Q: What is the target, and how does the starting design sit on it?

A: The target is serine--tRNA ligase from a Dehalococcoidia bacterium: MSFLDQIQRTASEVLRGGKRQTKRAQLEVQNRQVERKINKEYARIGRTLYPLLAGGEISTNNIEVEAAVKAVTELQADMERRQGEIDQVLRSDDDAPGESKLTGAAPEAEKQTES

The starting design is a 74-residue minibinder: QSSARRRARRRQLRDIRILKDFIRPNLARRAAAGADGSGTSPTDRILAQLLRRLRRLEREIERVEREERRLARS

Predicted structure:
């Protein structure tokens, strides 16, 4: 009676502990998925609000938001300046005779078969 | 599952509330300014959508917090 009952009781307690640990693991996975969703939503919010804030459609008293808007605007200006320098280098190579500046120079009709 | 994740979620809830408190007054100001004008602008629709998404996100975080507390007590 007592020895076999103790073994069966111990086995039942181990199985119940395993089910609780499995449930905890499942909840942890769900929580990490929610955390990833939250971060994706923050990025989406930033992409959506930045043009409205920078364009003056909405305003804020939050100085950290204002600083972030200014920082993004400055970084974009830096990228535009750098792109302009790249474009100048490329145009200098292409502008040797100067005739290639017809924007209609994109008559890709003759290039249809190369791919 | 650590206390770091709980702290991060509390910060996220605070940030969501700050965003709602930023968006709602802007919508109210625009509605007041446009009351003599016309209907909803694209900007107003965008702000309303963001409020709905923020509300959904807040509920999801609060659900996670409740489930974690329930698990910790069991």
């Amino acid at each position: 009676m007592s020895f076999l009952d103790q073994i069966q009781r111990t086995a039942s307690e181990v199985l119940r502990g395993g089910k609780r640990q499995t449930k905890r693991a499942q909840l942890e996975v769900q929580n990490r998925q929610v955390e990833r969703k939250i971060n994706k939503e923050y990025a989406r919010i930033g992409r959506t609000l930045y043009p409205l804030l920078a364009g003056g459609e909405i305003s804020t008293n939050n100085i950290e938001v204002e600083a972030a808007v200014k920082a993004v605007t400055e970084l974009q200006a830096d990228m535009e300046r750098r792109q302009g320098e790249i474009d100048q280098v490329l145009r200098s190579d292409d502008d040797a005779p100067g005739e290639s500046k017809l924007t209609g120079a994109a008559p890709e009709a003759e290039k249809q078969t190369e791919s | 599952q650590s206390s770091a994740r709980r702290r991060a979620r509390r910060r996220q809830l605070r940030d969501i509330r700050i965003l709602k408190d930023f968006i709602r007054p802007n919508l109210a100001r625009r509605a007041a300014a446009g009351a003599d004008g016309s209907g909803t602008s694209p900007t107003d629709r965008i702000l309303a959508q963001l409020l709905r998404r923020l509300r959904r996100l807040e509920r999801e975080i609060e659900r996670v917090e409740r489930e974690e507390r329930r698990l910790a007590r069991s």

Its two helices lie along the target's helical surface from R24 to L53 and reach the loop at E57 to T60. All structures and binding effects here are computed predictions, not measurements. Each trial is compared with the reference, the best design so far.

Q: Trial 1 is E67V, in helix 2, where the glutamate grazes target L27 and Q30. What happens?

A: Computed binding goes up, and this becomes the reference. V67 packs against target N31, and binder R14 gains a salt bridge to target E64. A compact, uncharged side chain probably settles here more easily.

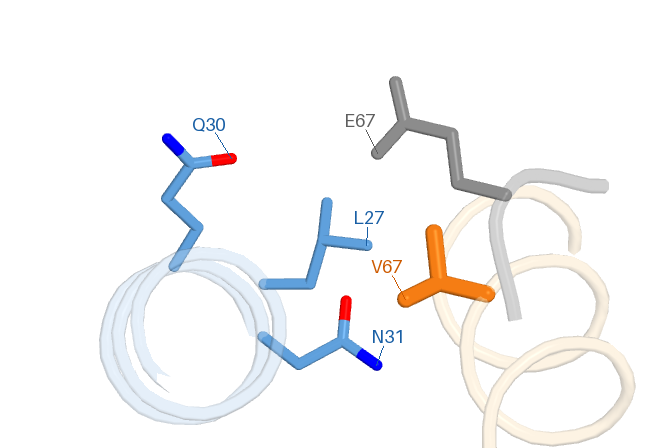
E67V near target L27, Q30 and N31, with the old side chain gray, the new one orange and target residues blue. Here and below, any dashes link polar atoms that lie close in one sampled model; a bond that most other predictions lack is treated as absent in the text.

Q: Trial 2 is L57F/L71G. L57 rests on target I38, E41 and Y42, and L71 on target R24 and L27.

A: The pair is expected to reduce affinity sharply, and no reliable binding arrangement emerges. Phenylalanine may crowd its site, while glycine removes packing and can weaken a helix. Either could be responsible.

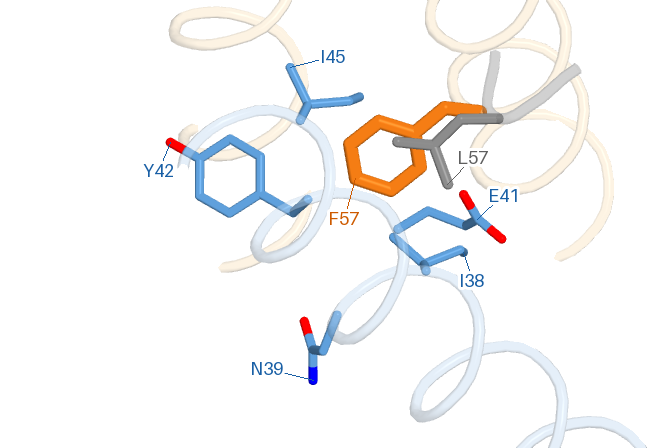
L57F among target I38, E41, Y42 and I45.

Q: What about trial 3, I23S/N26F? I23 touches target L49, while N26 lies against target I58 and hydrogen-bonds to the backbone of target S59.

A: Computed binding drops steeply, leaving the binder's placement uncertain. Serine offers little nonpolar surface and phenylalanine cannot make that side-chain hydrogen bond, so both plausibly contribute.

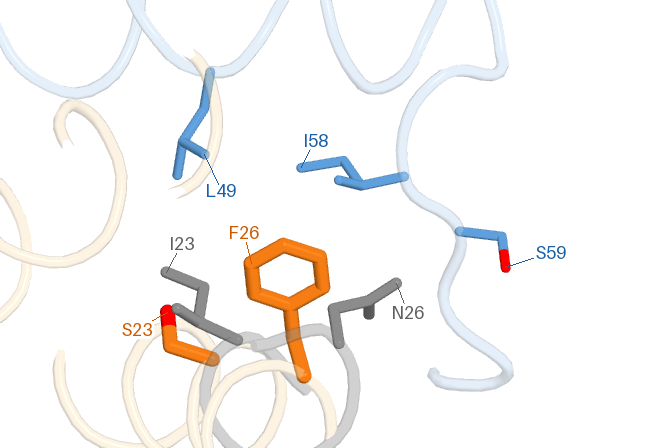
N26F and I23S beside target L49, I58 and S59.

Q: Trial 4 is F22H/R30K. F22 contacts target L49, L53, T60 and V65, and R30 hydrogen-bonds to the backbone of target E57.

A: This is computed to be very unfavorable, with no dependable model of the complex. Histidine may be too polar for that patch, or lysine may fail to reproduce arginine's reach.

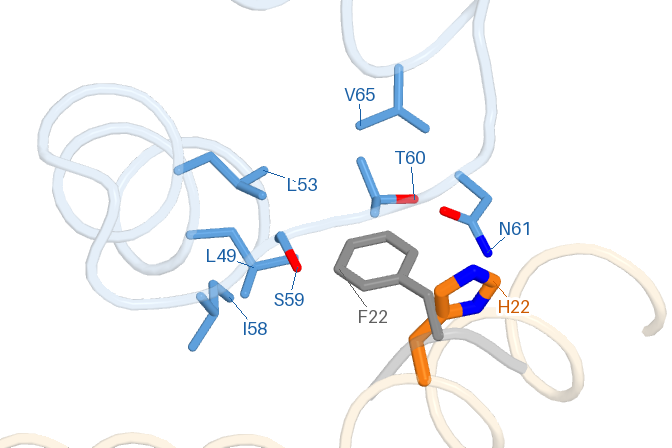
F22H near target L49, L53, T60 and V65.

Q: Trial 5, R30N/V64M, changes that arginine again. V64 sits against target N31, V34 and E35, with a backbone hydrogen bond to N31.

A: Computed binding goes down. N30 finds no lasting partner, probably being too short. M64 keeps target N31 and V34 but loses E35 and the hydrogen bond. The two effects cannot be separated.

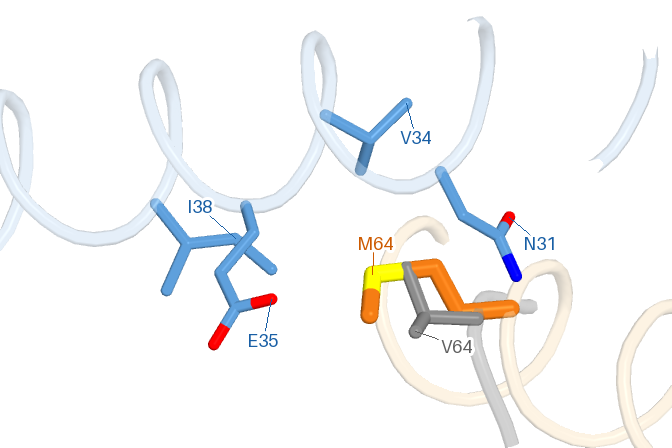
V64M beside target N31, V34, E35 and I38.

Q: Trial 6 is R14Q/E68W. R14 pairs with target E64. E68 hydrogen-bonds to target N31 and pairs with target R32, though it also lies near target E35, a like charge.

A: The mutations are expected to reduce affinity. The binder shifts, W68 lands on target R24, L27 and E28, and Q14 has no stable contact. The new packing apparently does not repay two lost salt bridges.

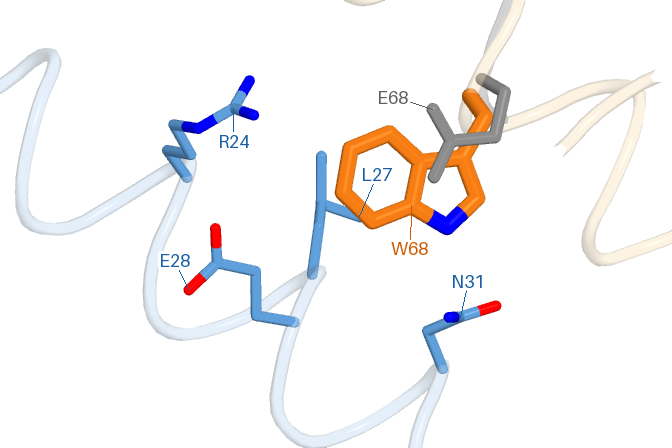
E68W near target R24, L27, E28 and N31, with the old binder overlaid on the new pose.

Q: Trial 7 is V64L alone, replacing the valine against target N31, V34 and E35. How does it fare?

A: It is computed to be unfavorable. Leucine touches target Q30 and V34 instead, and binder R9 loses its salt bridge to target E35. The longer side chain may disturb how the helices meet.

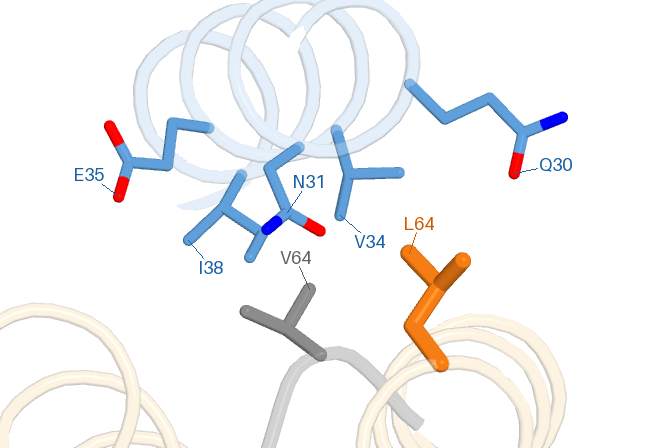
V64L among target Q30, N31, V34, E35 and I38.

Q: Trial 8 is Q12M/D15G, in helix 1. Q12 hydrogen-bonds to target N39. D15 packs against and hydrogen-bonds to target Y42, close to target E64.

A: Computed binding rises, and both mutations join the reference. M12 spreads over target I38, N39 and Y42, while G15 only brushes Y42. Added nonpolar packing, relief of repulsion between two acids, or both may explain it.

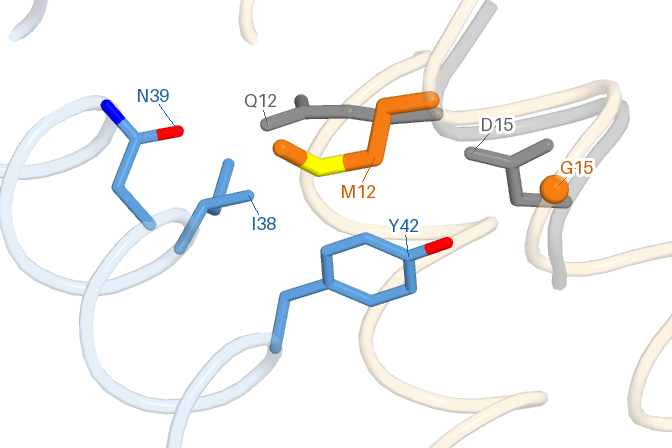
Q12M and D15G beside target I38, N39 and Y42.

Q: In trial 9, R5Y replaces an arginine lying against target R32, another positive charge. What follows?

A: Computed binding falls a long way, and the binder has no convincing placement. The contacts do not explain this, since removing a like charge would ordinarily help.

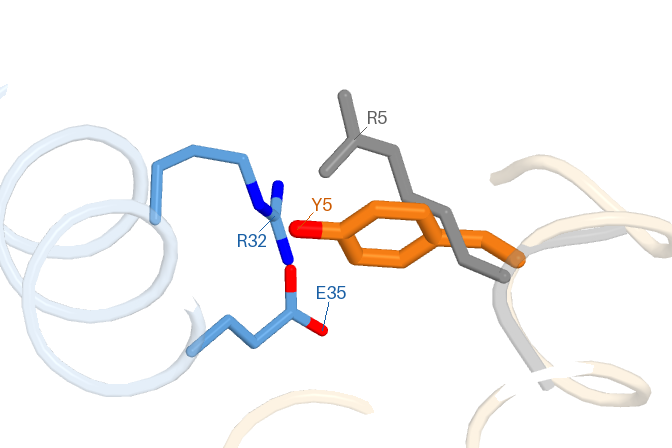
R5Y near target R32 and E35, with the variant overlaid on the earlier pose.

Q: Trial 10 is I18Y/E60R. I18 skims target N62, E64 and V65, and E60 leans on target I38.

A: Affinity is expected to be greatly reduced. Y18 hydrogen-bonds to target N62 and packs on target V65. R60 keeps target I38 but brings positive charge near target K37. That repulsion may outweigh the new contacts, though tyrosine's bulk could also matter.

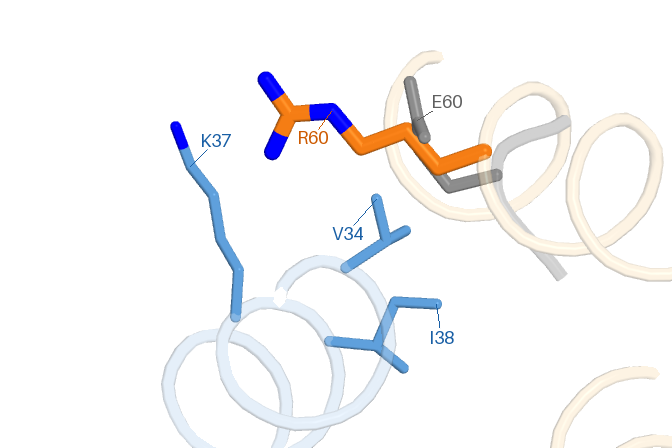
E60R beside target V34, K37 and I38.

Q: Trial 11 tries V64L in the reference carrying Q12M/D15G. Valine still contacts target N31, V34 and E35.

A: Here it is computed to be strongly unfavorable. Leucine retains only target V34, and binder R9, I16 and L19 each lose a contact, suggesting that a local misfit spreads to helix 1.

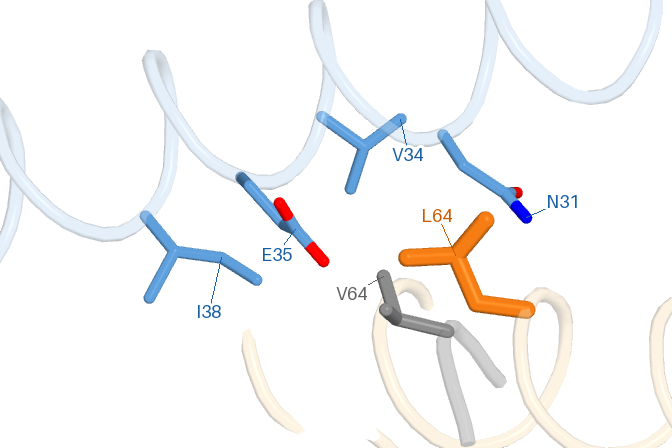
V64L near target N31, V34, E35 and I38.

Q: Trial 12 is R5Y/F22V. R5 lies against target R32, and F22 now covers target L49, L53, I58 and T60.

A: The pair is expected to enhance affinity and becomes the reference. Y5 lightly touches target R32 and E35, and V22 keeps only target T60. Since R5Y alone fared badly, F22V makes the difference in this background, though it is never tried alone. A smaller nonpolar residue may let the helix seat better, but the contacts do not show why.

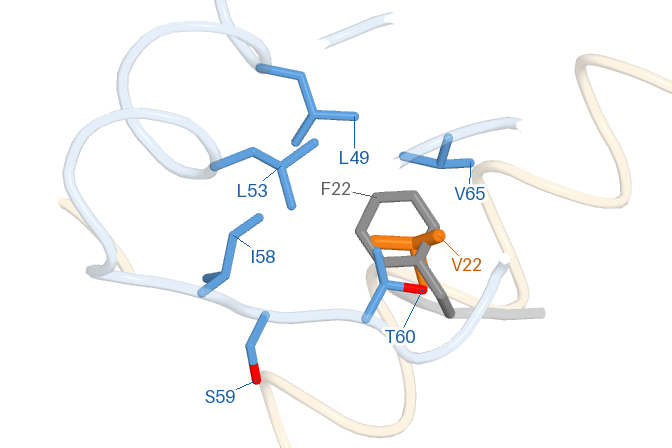
F22V among target L49, L53, I58, T60 and V65.

Q: Trial 13 puts V64L into this reference, with valine's three target partners unchanged. What is the result?

A: Computed binding declines. Leucine packs against all three, but the backbone hydrogen bond to target N31 disappears. Binder L71 loses target E28 and binder S74 loses target R24, so the extra length may loosen the end of helix 2.

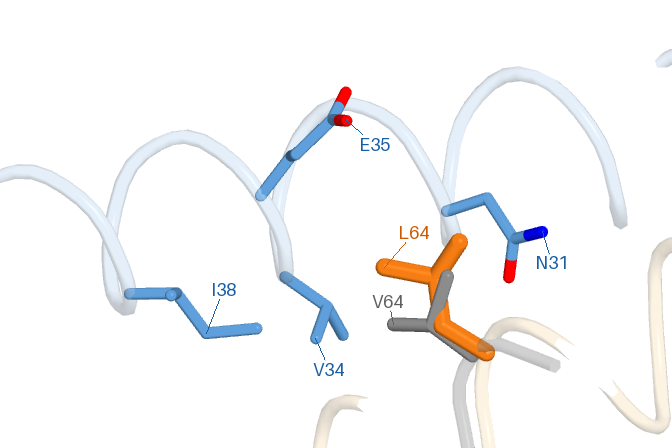
V64L against target N31, V34, E35 and I38.

Q: Trial 14 is S2H/G39R, at the binder's tip and in its loop. Neither original residue holds a steady target contact.

A: Computed binding is essentially unchanged, and the reference stays. H2 just reaches target E28 and R39 finds no regular partner, so both probably lie too far out to matter.

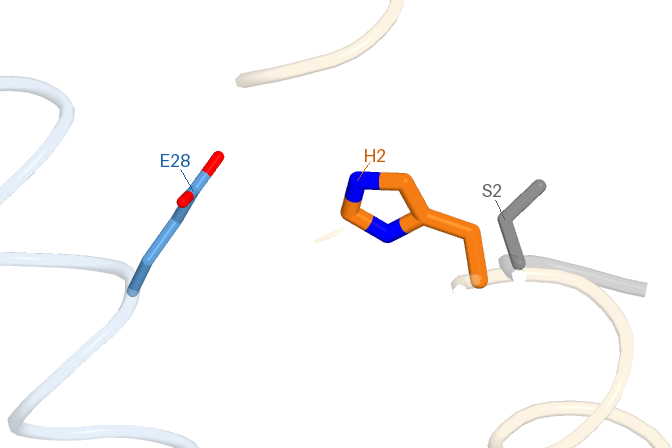
S2H near target E28.

Q: Trial 15 is R9Y/V64L. R9 forms a salt bridge with target E35, which V64 touches along with target N31 and V34.

A: The combination is computed to be unfavorable. Y9 hydrogen-bonds to target R32 and packs on target E35, while L64 contacts target N31, V34 and I38. Binder M12 loses target I38 and N39. V64L alone is already unfavorable, so the cost of the lost salt bridge is unclear.

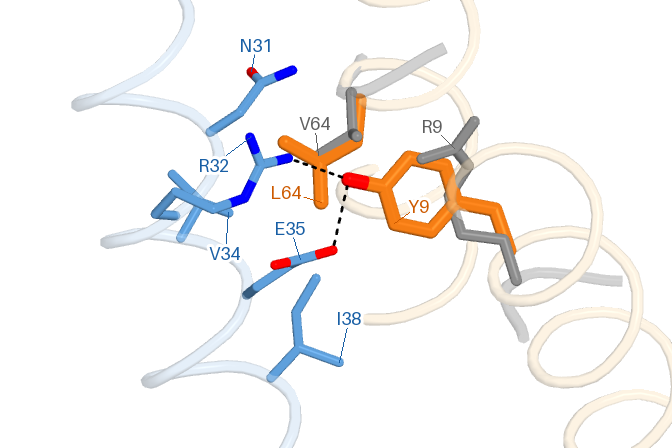
V64L and R9Y near target N31, R32, V34, E35 and I38.

Q: Trial 16 is E60A/V64L. E60 rests on target I38, and V64 on target N31, V34 and E35.

A: Computed binding goes down. A60 grazes target L4, L64 touches target I7, N31 and V34, and binder V67 loses target N31. Leucine could account for the decline, leaving alanine's effect unresolved.

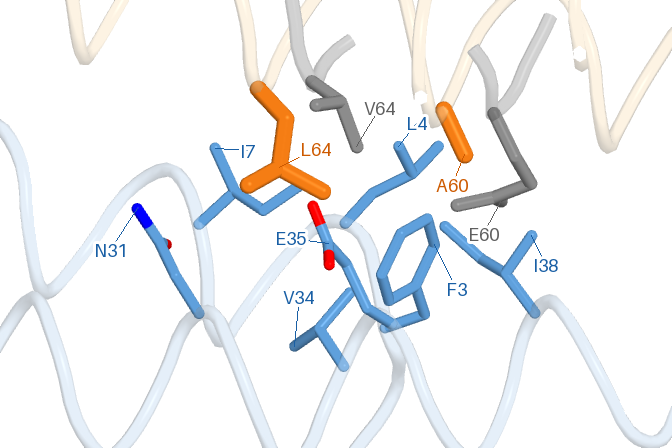
V64L and E60A near target L4, I7, N31, V34 and I38.

Q: Which design is best overall?

A: The trial 12 design, carrying R5Y/Q12M/D15G/F22V/E67V, has far better computed binding than the start and a confidently predicted interface: QSSAYRRARRRMLRGIRILKDVIRPNLARRAAAGADGSGTSPTDRILAQLLRRLRRLEREIERVERVERRLARS

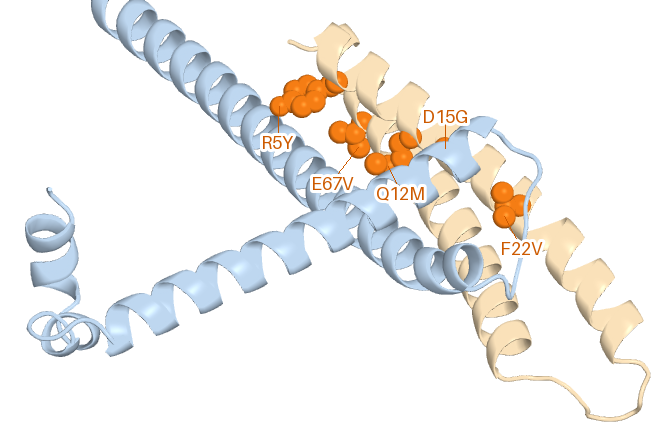
The final complex, with the target pale blue, the binder pale orange and side chains that differ from the start as orange spheres.

Q: What does this target want from a binder?

A: The predictions favor a nonpolar core, with binder M12, I16, L19, I23, L50, L54, L57 and I61 covering target I38, Y42, I45 and L49, and binder L71 on target L27. Compact valines suit binder positions 64 and 67, and 22 alongside Y5. Around these, the best design keeps salt bridges from binder R9, R14 and R53 to target E35, E64 and E41, and hydrogen bonds from binder N26, R30 and T43 to the target loop.

The clearest thing to avoid is a longer side chain at binder position 64, followed by tyrosine at 5 while F22 remains. Paired mutations also argue, less firmly, against positive charge near target K37, polar replacements at binder positions 22 and 23, and bulky aromatics at 26, 57 and 68.